# Substitutions in a minibinder against ATP synthase subunit delta

The target is ATP synthase subunit delta from the Bacteroidota/Chlorobiota group.

Target sequence: MIETRASHRYAKAVLEVAHEQGNLETVVEDFKTLDYAIEGSRDLQNLLAKPTIPVETKAKLIADIFQDKVSNLVLSFLELMTKKGRAAIIPGVLLSFRKQLEKERGISPAKITSATELNHKIKSQIEQRLTELTGQSIQADYHLDRDLIGGFTARIDDLMIDASVSRQLERLHETLAAEASSWTPTL

Starting binder sequence: SRRDLEFRLKLALMRSYPEDDDDRDPEDRAQIRRLVEQLEAGRMDPEEFEERIEPFFRIIFPD

The predicted pose of the binder on its target:
């Protein structure tokens, strides 16, 4: 799944029309439907990617698959992409749409890695401090890495944030590091 | 309608392309901007607009 300049332009166009039509949330759900279908079907992945399949055949098959599954705007988008020979970048368009929507809504996805599993209270403190640091709403995914020496790291977009380099996170990092030094691994 | 939605998608694509940071094809960008302005001013009908923008899909939206 690769975001290209073309995929960014198509995603921006869909987002603009979705706003104009007042059906943005429907389009968001439809794009999730597309994501699930593509992820779950090698045949669909091949249909989108293969340049040797005639455009009119691709368009008919794609319409047959999704005609009763997604809104008219998304059907029009799929037809336009396919008729212009751009079906292969549809997955990249879906990715770009999600990123542009997140930016519009002030949402920053965060990957938080810790040495030990974090309880709800600690997770809330991390998310609150990341929100204070970034000024954006944090949508966090949590991962374990037992090779960490206590504490946690956070990745927001392409930026790695080590808690030891941020005063707003320093107190929390010190608390987790102290707890890790007193623990027996539970794995 | 689906045809109206397709037209709106095409217009959105053409409206946004001249405003990218990419300086490739400055003559094409200027022509696209002019076509959008003529359509929005009511000096061009939608069918003529679709015909006039068709060559630009291949040139300005590369793989």

All structures and binding outcomes here are computed predictions, not measurements.

## Trial 1: Arg15Ala and Phe57Gln

The starting binder is the first parent, the design against which a variant is compared. Its Arg15, in helix 1, forms a salt bridge with target Glu20, and its Phe57, in helix 3, rests against target Lys84.

The pair is predicted to be severely damaging, and the variant cannot be placed reliably on the target. Alanine cannot form a salt bridge, and glutamine offers no aromatic face to the lysine's hydrocarbon stem. Either loss could be responsible.

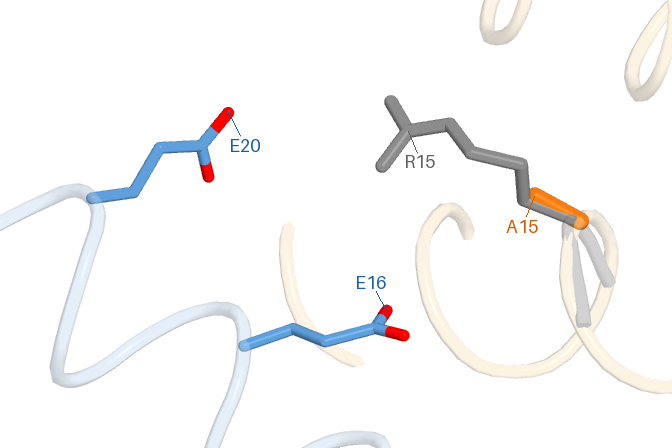
Arg15Ala near target Glu16 and Glu20, with the old side chain in gray, the new one in orange and target residues in blue. Here and below, any dashes link polar atoms that lie close in one sampled model; some don't hold up in repeat predictions, and the text doesn't count them.

## Trial 2: Ser16Val and Glu54Asp

Binder Ser16, in helix 1, touches target Lys12, while binder Glu54, in helix 3, pairs with target Lys84.

Together these substitutions are predicted to be damaging. Val16 adds contact with target Arg9, but Asp54 has no lasting partner, and binder Lys10 loses touch with target Leu80. The shorter acid may reach the lysine less reliably, though its effect is not isolated.

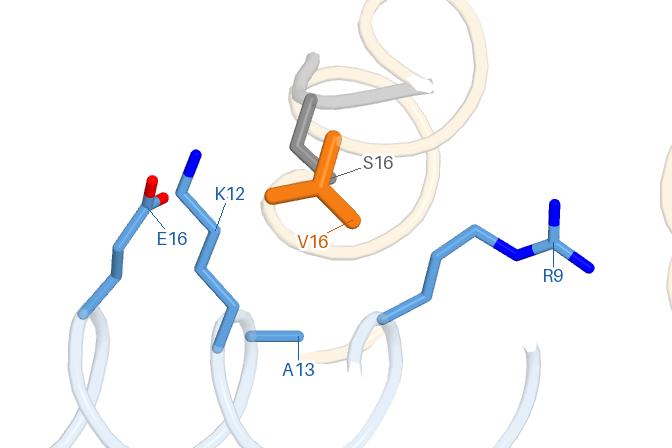
Ser16Val beside target Arg9, Lys12, Ala13 and Glu16.

## Trial 3: Lys10Arg and Leu13Tyr

Both positions lie in binder helix 1. Lys10 meets target Leu80 and sits near the similarly charged target Lys84, while Leu13 nestles against target Arg9, Tyr10 and Ala13.

This combination is predicted to be highly damaging, leaving no dependable binding arrangement. Arginine preserves the charge at position 10, so the likelier problem is a bulky, polar-tipped ring in a space suited to leucine.

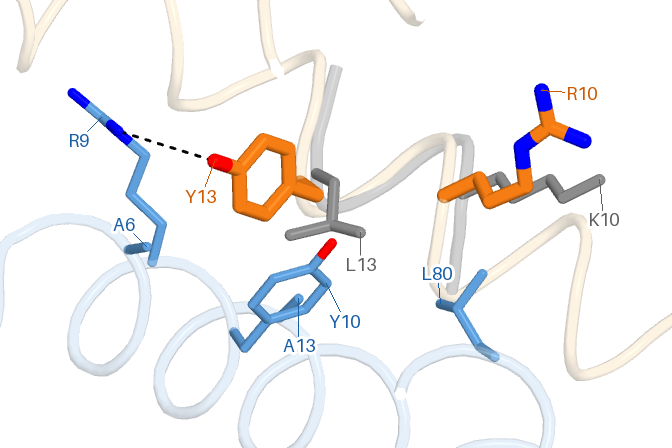
Lys10Arg and Leu13Tyr with target Ala6, Arg9, Tyr10, Ala13 and Leu80.

## Trial 4: Arg2His and Leu9Asn

In helix 1, binder Arg2 touches target Asn72 and Leu75, makes a backbone hydrogen bond with Ser76 and pairs with Glu79. Binder Leu9 sits among target Val14, Val17, Leu73, Ser76 and Phe77.

The change is predicted to be severely damaging, and the binder's position becomes uncertain. Asparagine probably suits this largely hydrophobic pocket poorly, since burying an amide without partners is costly. Histidine, shorter than arginine and usually neutral, may also give up the salt bridge.

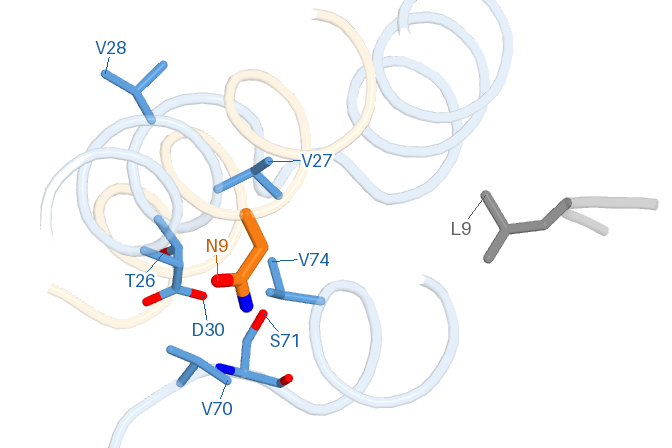
Leu9Asn, superimposed on the parent's pose, with target Thr26, Val27, Val28, Asp30, Val70, Ser71 and Val74.

## Trial 5: Leu5Asn and Asp20Glu

Binder Leu5, in helix 1, lies against target Gln21, Asn72 and Leu73. Binder Asp20, in the following loop, forms a salt bridge with target Arg9.

These substitutions are predicted to be advantageous, and the variant becomes the parent. Asn5 hydrogen-bonds to target Gln21 while still touching Leu73, and binder Glu20 keeps the bridge to target Arg9. A compact amide may suit these partly polar surroundings, or the longer acid may meet the arginine more comfortably.

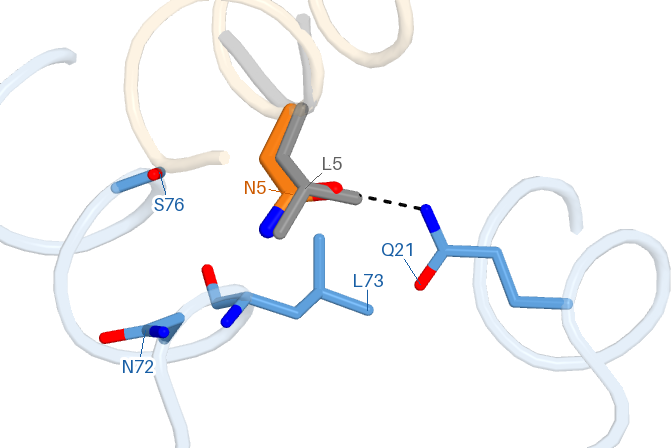
Leu5Asn among target Gln21, Asn72, Leu73 and Ser76.

## Trial 6: Ser16Val and Phe61Val

Binder Ser16 contacts target Lys12. Binder Phe61, in the C-terminal loop, leans on target Ala6, Tyr10 and Arg86, and makes a backbone hydrogen bond with that arginine.

The pair is predicted to be tolerated, with no clear change, so the parent stays. Val16 again reaches target Arg9, whereas Val61 retains only its packing against target Arg86. A gain may offset a loss, or neither position may be very demanding.

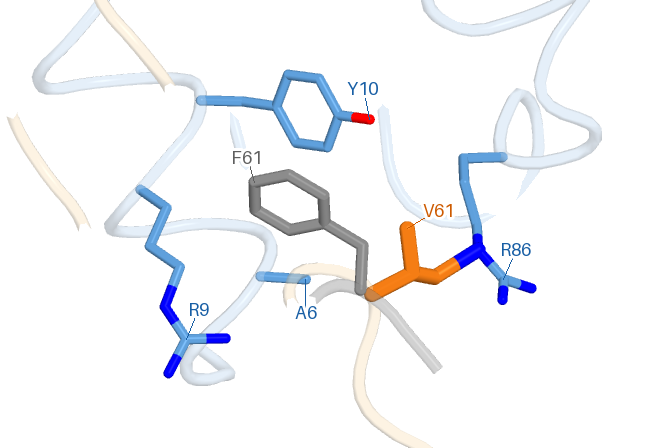
Phe61Val near target Ala6, Arg9, Tyr10 and Arg86.

## Trial 7: Glu6Ile and Phe61Val

Binder Glu6, in helix 1, sits close to another negative charge, target Glu79. Binder Phe61 touches target Ala6, Tyr10 and Arg86.

This variant is also predicted to be tolerated, roughly matching the parent without replacing it. Ile6 settles against target Ser76 and Glu79, and this time Val61 keeps the phenylalanine's partners. Removing the repulsion looks helpful, but the contacts do not explain why no benefit appears.

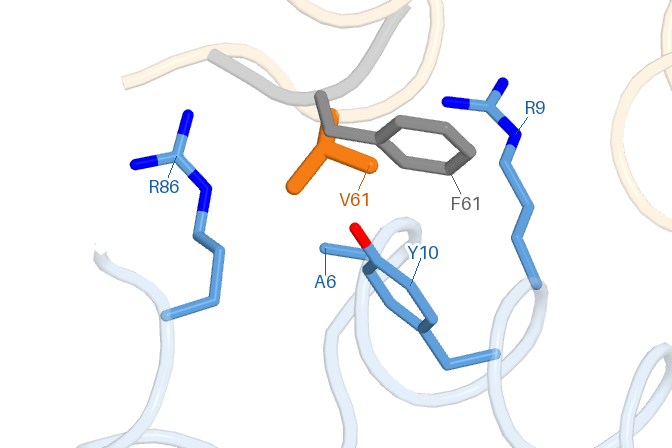
Phe61Val shown with target Ala6, Arg9, Tyr10 and Arg86.

## Trial 8: Glu54Asp and Phe61Val

These substitutions shorten binder Glu54, the partner of target Lys84, and shrink binder Phe61 beside target Ala6, Tyr10 and Arg86.

In combination they are predicted to be damaging. Asp54 keeps its salt bridge here, so a broken bridge cannot be the general explanation for this position. Val61 touches only target Arg86. Trimming both side chains may loosen the binder's C-terminal end.

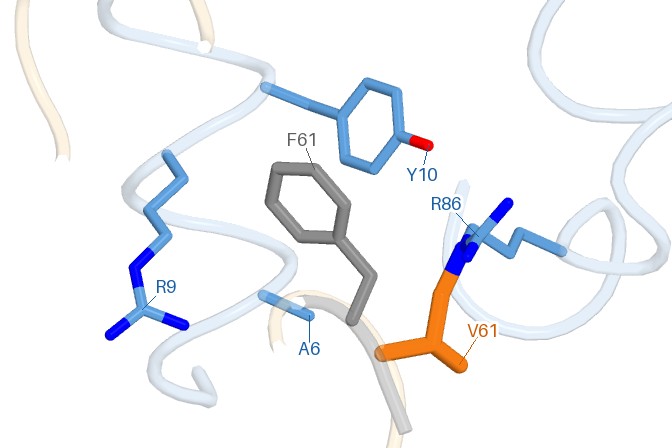
Phe61Val alongside target Ala6, Arg9, Tyr10 and Arg86.

## Trial 9: Asn5Gln and Arg24Leu

Binder Asn5 hydrogen-bonds to target Gln21 and touches Leu73. Binder Arg24, in a loop, lies near the positive charges of target Arg5 and Arg9.

The result is predicted to be damaging. Gln5 keeps the hydrogen bond and adds target Asn72, while Leu24 makes no persistent contact. Binder Leu9 and Lys10 lose their respective contacts with target Val17 and Leu80. The longer amide may nudge helix 1 out of place, outweighing any relief from repulsion.

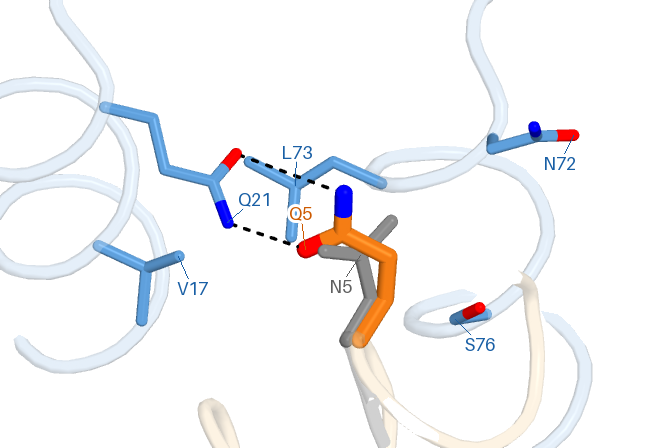
Asn5Gln with target Val17, Gln21, Asn72, Leu73 and Ser76.

## Trial 10: Ser16Trp and Tyr17Gln

Toward the end of helix 1, binder Ser16 touches target Lys12, and binder Tyr17 lies against target Arg9.

Changing both is predicted to be damaging. Trp16 spreads across target His8, Arg9 and Lys12, but Gln17 makes no stable contact. Binder Glu20 and Asp22 lose their salt bridges to target Arg9 and Arg5. The added bulk or the missing tyrosine may unsettle the acidic loop.

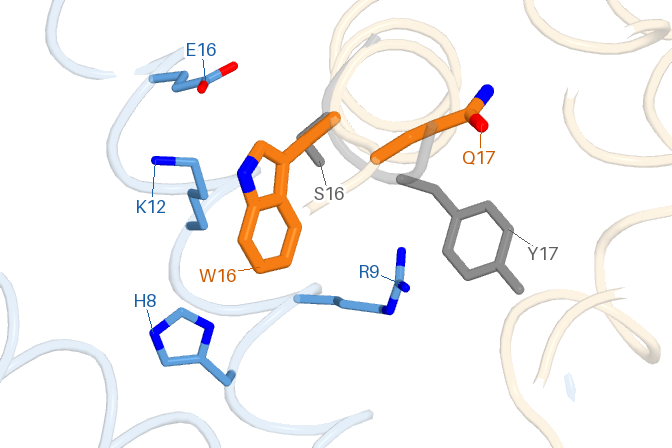
Ser16Trp and Tyr17Gln near target His8, Arg9, Lys12 and Glu16.

## Trial 11: Glu54Asp and Phe61Glu

Binder Glu54 pairs with target Lys84, and the ring of binder Phe61 sits by target Ala6, Tyr10 and Arg86.

The substitutions are predicted to be tolerated, making little difference, and are not carried forward. Asp54 retains its bridge, while Glu61 hydrogen-bonds to target Tyr10 and forms a salt bridge with Arg86. Since Asp54 fares worse alongside Val61, these polar interactions plausibly compensate for the missing ring in a way valine cannot.

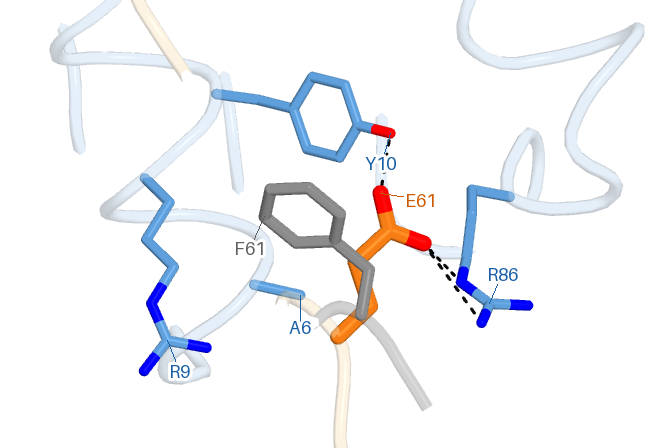
Phe61Glu beside target Ala6, Arg9, Tyr10 and Arg86.

## Trial 12: Tyr17Trp and Asp63Trp

Binder Tyr17 rests on target Arg9. Asp63, the binder's last residue, has a backbone hydrogen bond with target Arg86.

Introducing both tryptophans is predicted to be damaging. Trp17 still meets target Arg9, but binder Glu20 loses its bridge to that residue, and Trp63 only grazes target Arg86. The larger rings seem to add little packing while costing polar interactions.

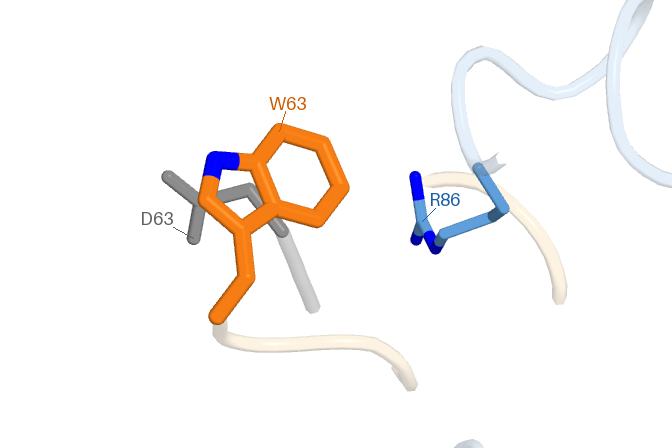
Asp63Trp next to target Arg86.

## Trial 13: Leu9His and Phe61Leu

Binder Leu9 fills the pocket lined by target Val14, Val17, Leu73 and Phe77, while binder Phe61 contacts target Ala6, Tyr10 and Arg86.

This pair is predicted to be severely damaging, and no credible complex emerges. Position 61 accepts valine and glutamate in other variants, which points toward His9. Its polar ring probably matches neither the shape nor the chemistry of the pocket.

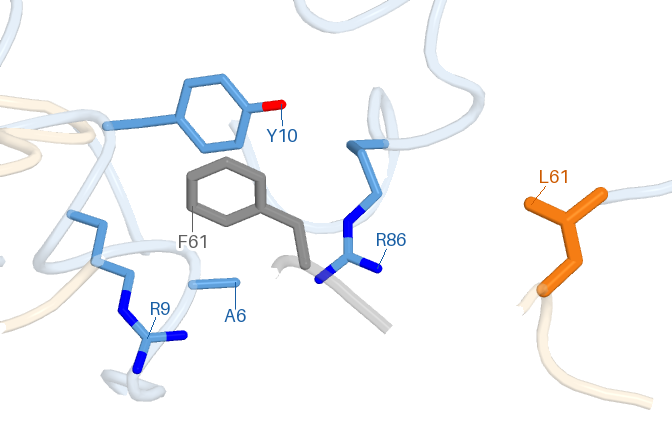
Phe61Leu, superimposed on the parent's pose, with target Ala6, Arg9, Tyr10 and Arg86.

## Trial 14: Leu9Val and Leu13Phe

These binder leucines lie one helical turn apart, Leu9 in the pocket around target Val14 and Leu73, and Leu13 against target Arg9, Tyr10 and Ala13.

Although both replacements are hydrophobic, they are predicted to be highly damaging, with the binder's placement unresolved. Valine may underfill its pocket, and phenylalanine may crowd its neighbors. Shape appears to matter at one or both positions.

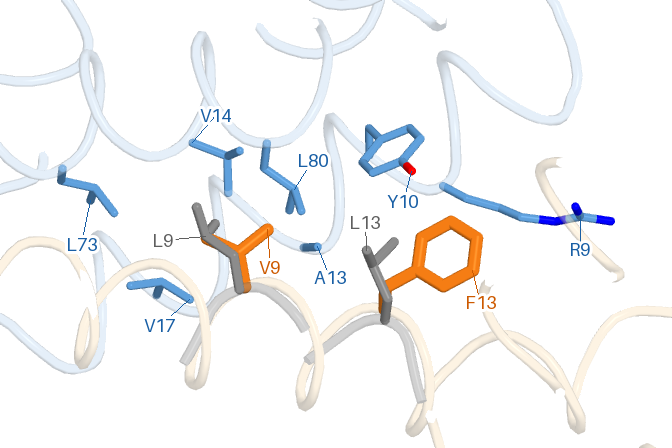
Leu9Val and Leu13Phe with target Arg9, Tyr10, Ala13, Val14, Val17, Leu73 and Leu80.

## Trial 15: Leu13Asn and Phe61Tyr

Binder Leu13 fits against target Arg9, Tyr10 and Ala13, and binder Phe61 against target Ala6, Tyr10 and Arg86.

The variant is predicted to be strongly damaging. Asn13 only brushes the leucine's partners, whereas Tyr61 lies on target Ala6, Arg9 and Tyr10 and keeps the backbone hydrogen bond with Arg86. Lost hydrophobic packing at position 13 is the more likely cause.

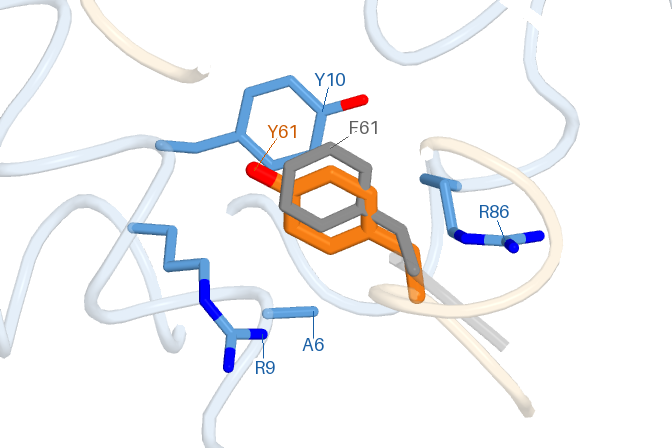
Phe61Tyr near target Ala6, Arg9, Tyr10 and Arg86.

## Trial 16: Arg8Glu and Ala12Pro

Within helix 1, binder Arg8 lies against target Val17, and binder Ala12 against target Ala13.

These changes are predicted to be severely damaging, yielding no trustworthy bound structure. Proline cannot donate a backbone hydrogen bond and may kink the helix. Glu8 could also be repelled by target Glu16 and Glu20.

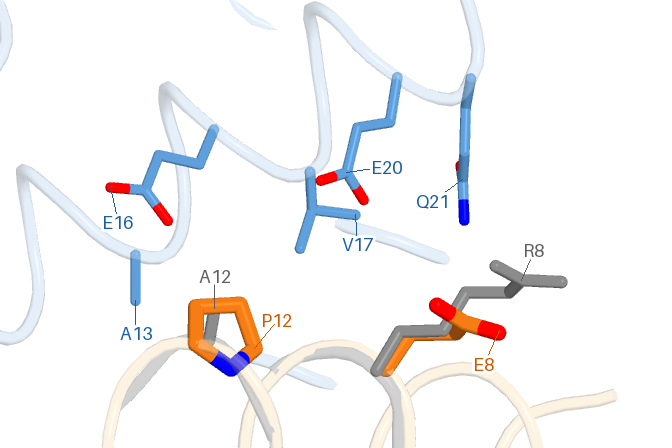
Arg8Glu and Ala12Pro with target Ala13, Glu16, Val17, Glu20 and Gln21.

## Trial 17: Glu6Ile and Arg58Glu

Binder Glu6 sits near the negative charge of target Glu79. Binder Arg58, in helix 3, has no consistent target partner.

The pair is predicted to be advantageous, and both substitutions are kept. Ile6 packs against target Ser76 and Glu79, and Glu58 lightly touches target Arg86. Binder Asn5 gains a hydrogen bond to target Asn72, while binder Arg2 shifts its packing toward target Ser76.

Relieving repulsion at position 6 and adding negative charge near a basic patch may both help. Ile6 brings no clear gain alongside Val61, however, so it cannot take the credit alone.

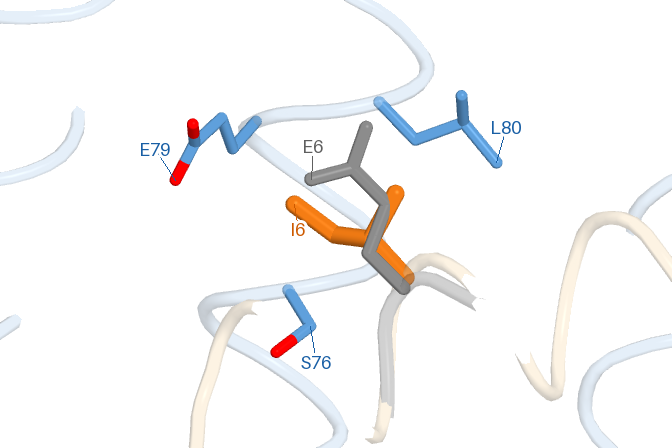
Glu6Ile beside target Ser76, Glu79 and Leu80.

## The final design

The best design carries Leu5Asn, Glu6Ile, Asp20Glu and Arg58Glu. It is predicted to bind better than the starting binder, and its interface is modelled with confidence.

Final binder sequence: SRRDNIFRLKLALMRSYPEEDDDRDPEDRAQIRRLVEQLEAGRMDPEEFEERIEPFFEIIFPD

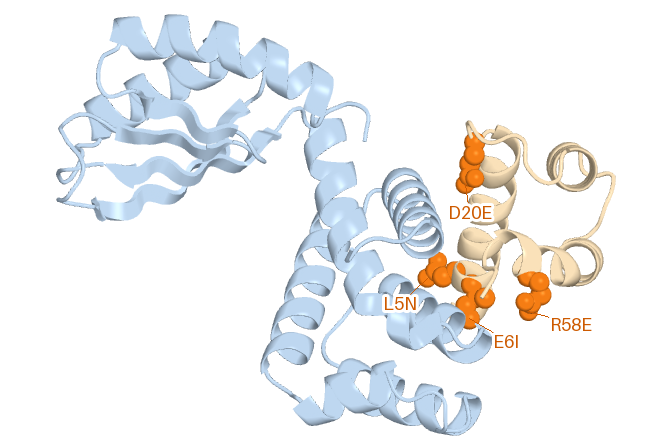
The final complex, with the target in pale blue, the binder in pale orange and side chains that differ from the start as orange spheres.

## What this target wants from a binder

The predictions favor an unbroken helix 1 with leucines at binder positions 9 and 13. Leu9 occupies the pocket formed by target Val14, Val17, Leu73, Phe77 and Leu80, and Leu13 covers target Arg9, Tyr10 and Ala13. Every variant that changes either leucine fares far worse, although each also carries a second substitution.

Around this core, the favored binder has a short amide at position 5 for target Gln21 and Asn72, and a hydrophobic residue at position 6 beside target Glu79. Binder Arg2 and Arg15 pair with target Glu79 and Glu20. Binder acids at positions 20, 22, 54 and 63 meet target Arg9, Arg5, Lys84 and Arg86, respectively, with another acid at 58 nearby. Binder Tyr17 and Phe57 are worth retaining against target Arg9 and Lys84, while position 61 is more permissive.

The predictions argue against polar or differently shaped replacements for the central leucines, proline within helix 1, and added bulk that comes at the expense of the surrounding salt bridges.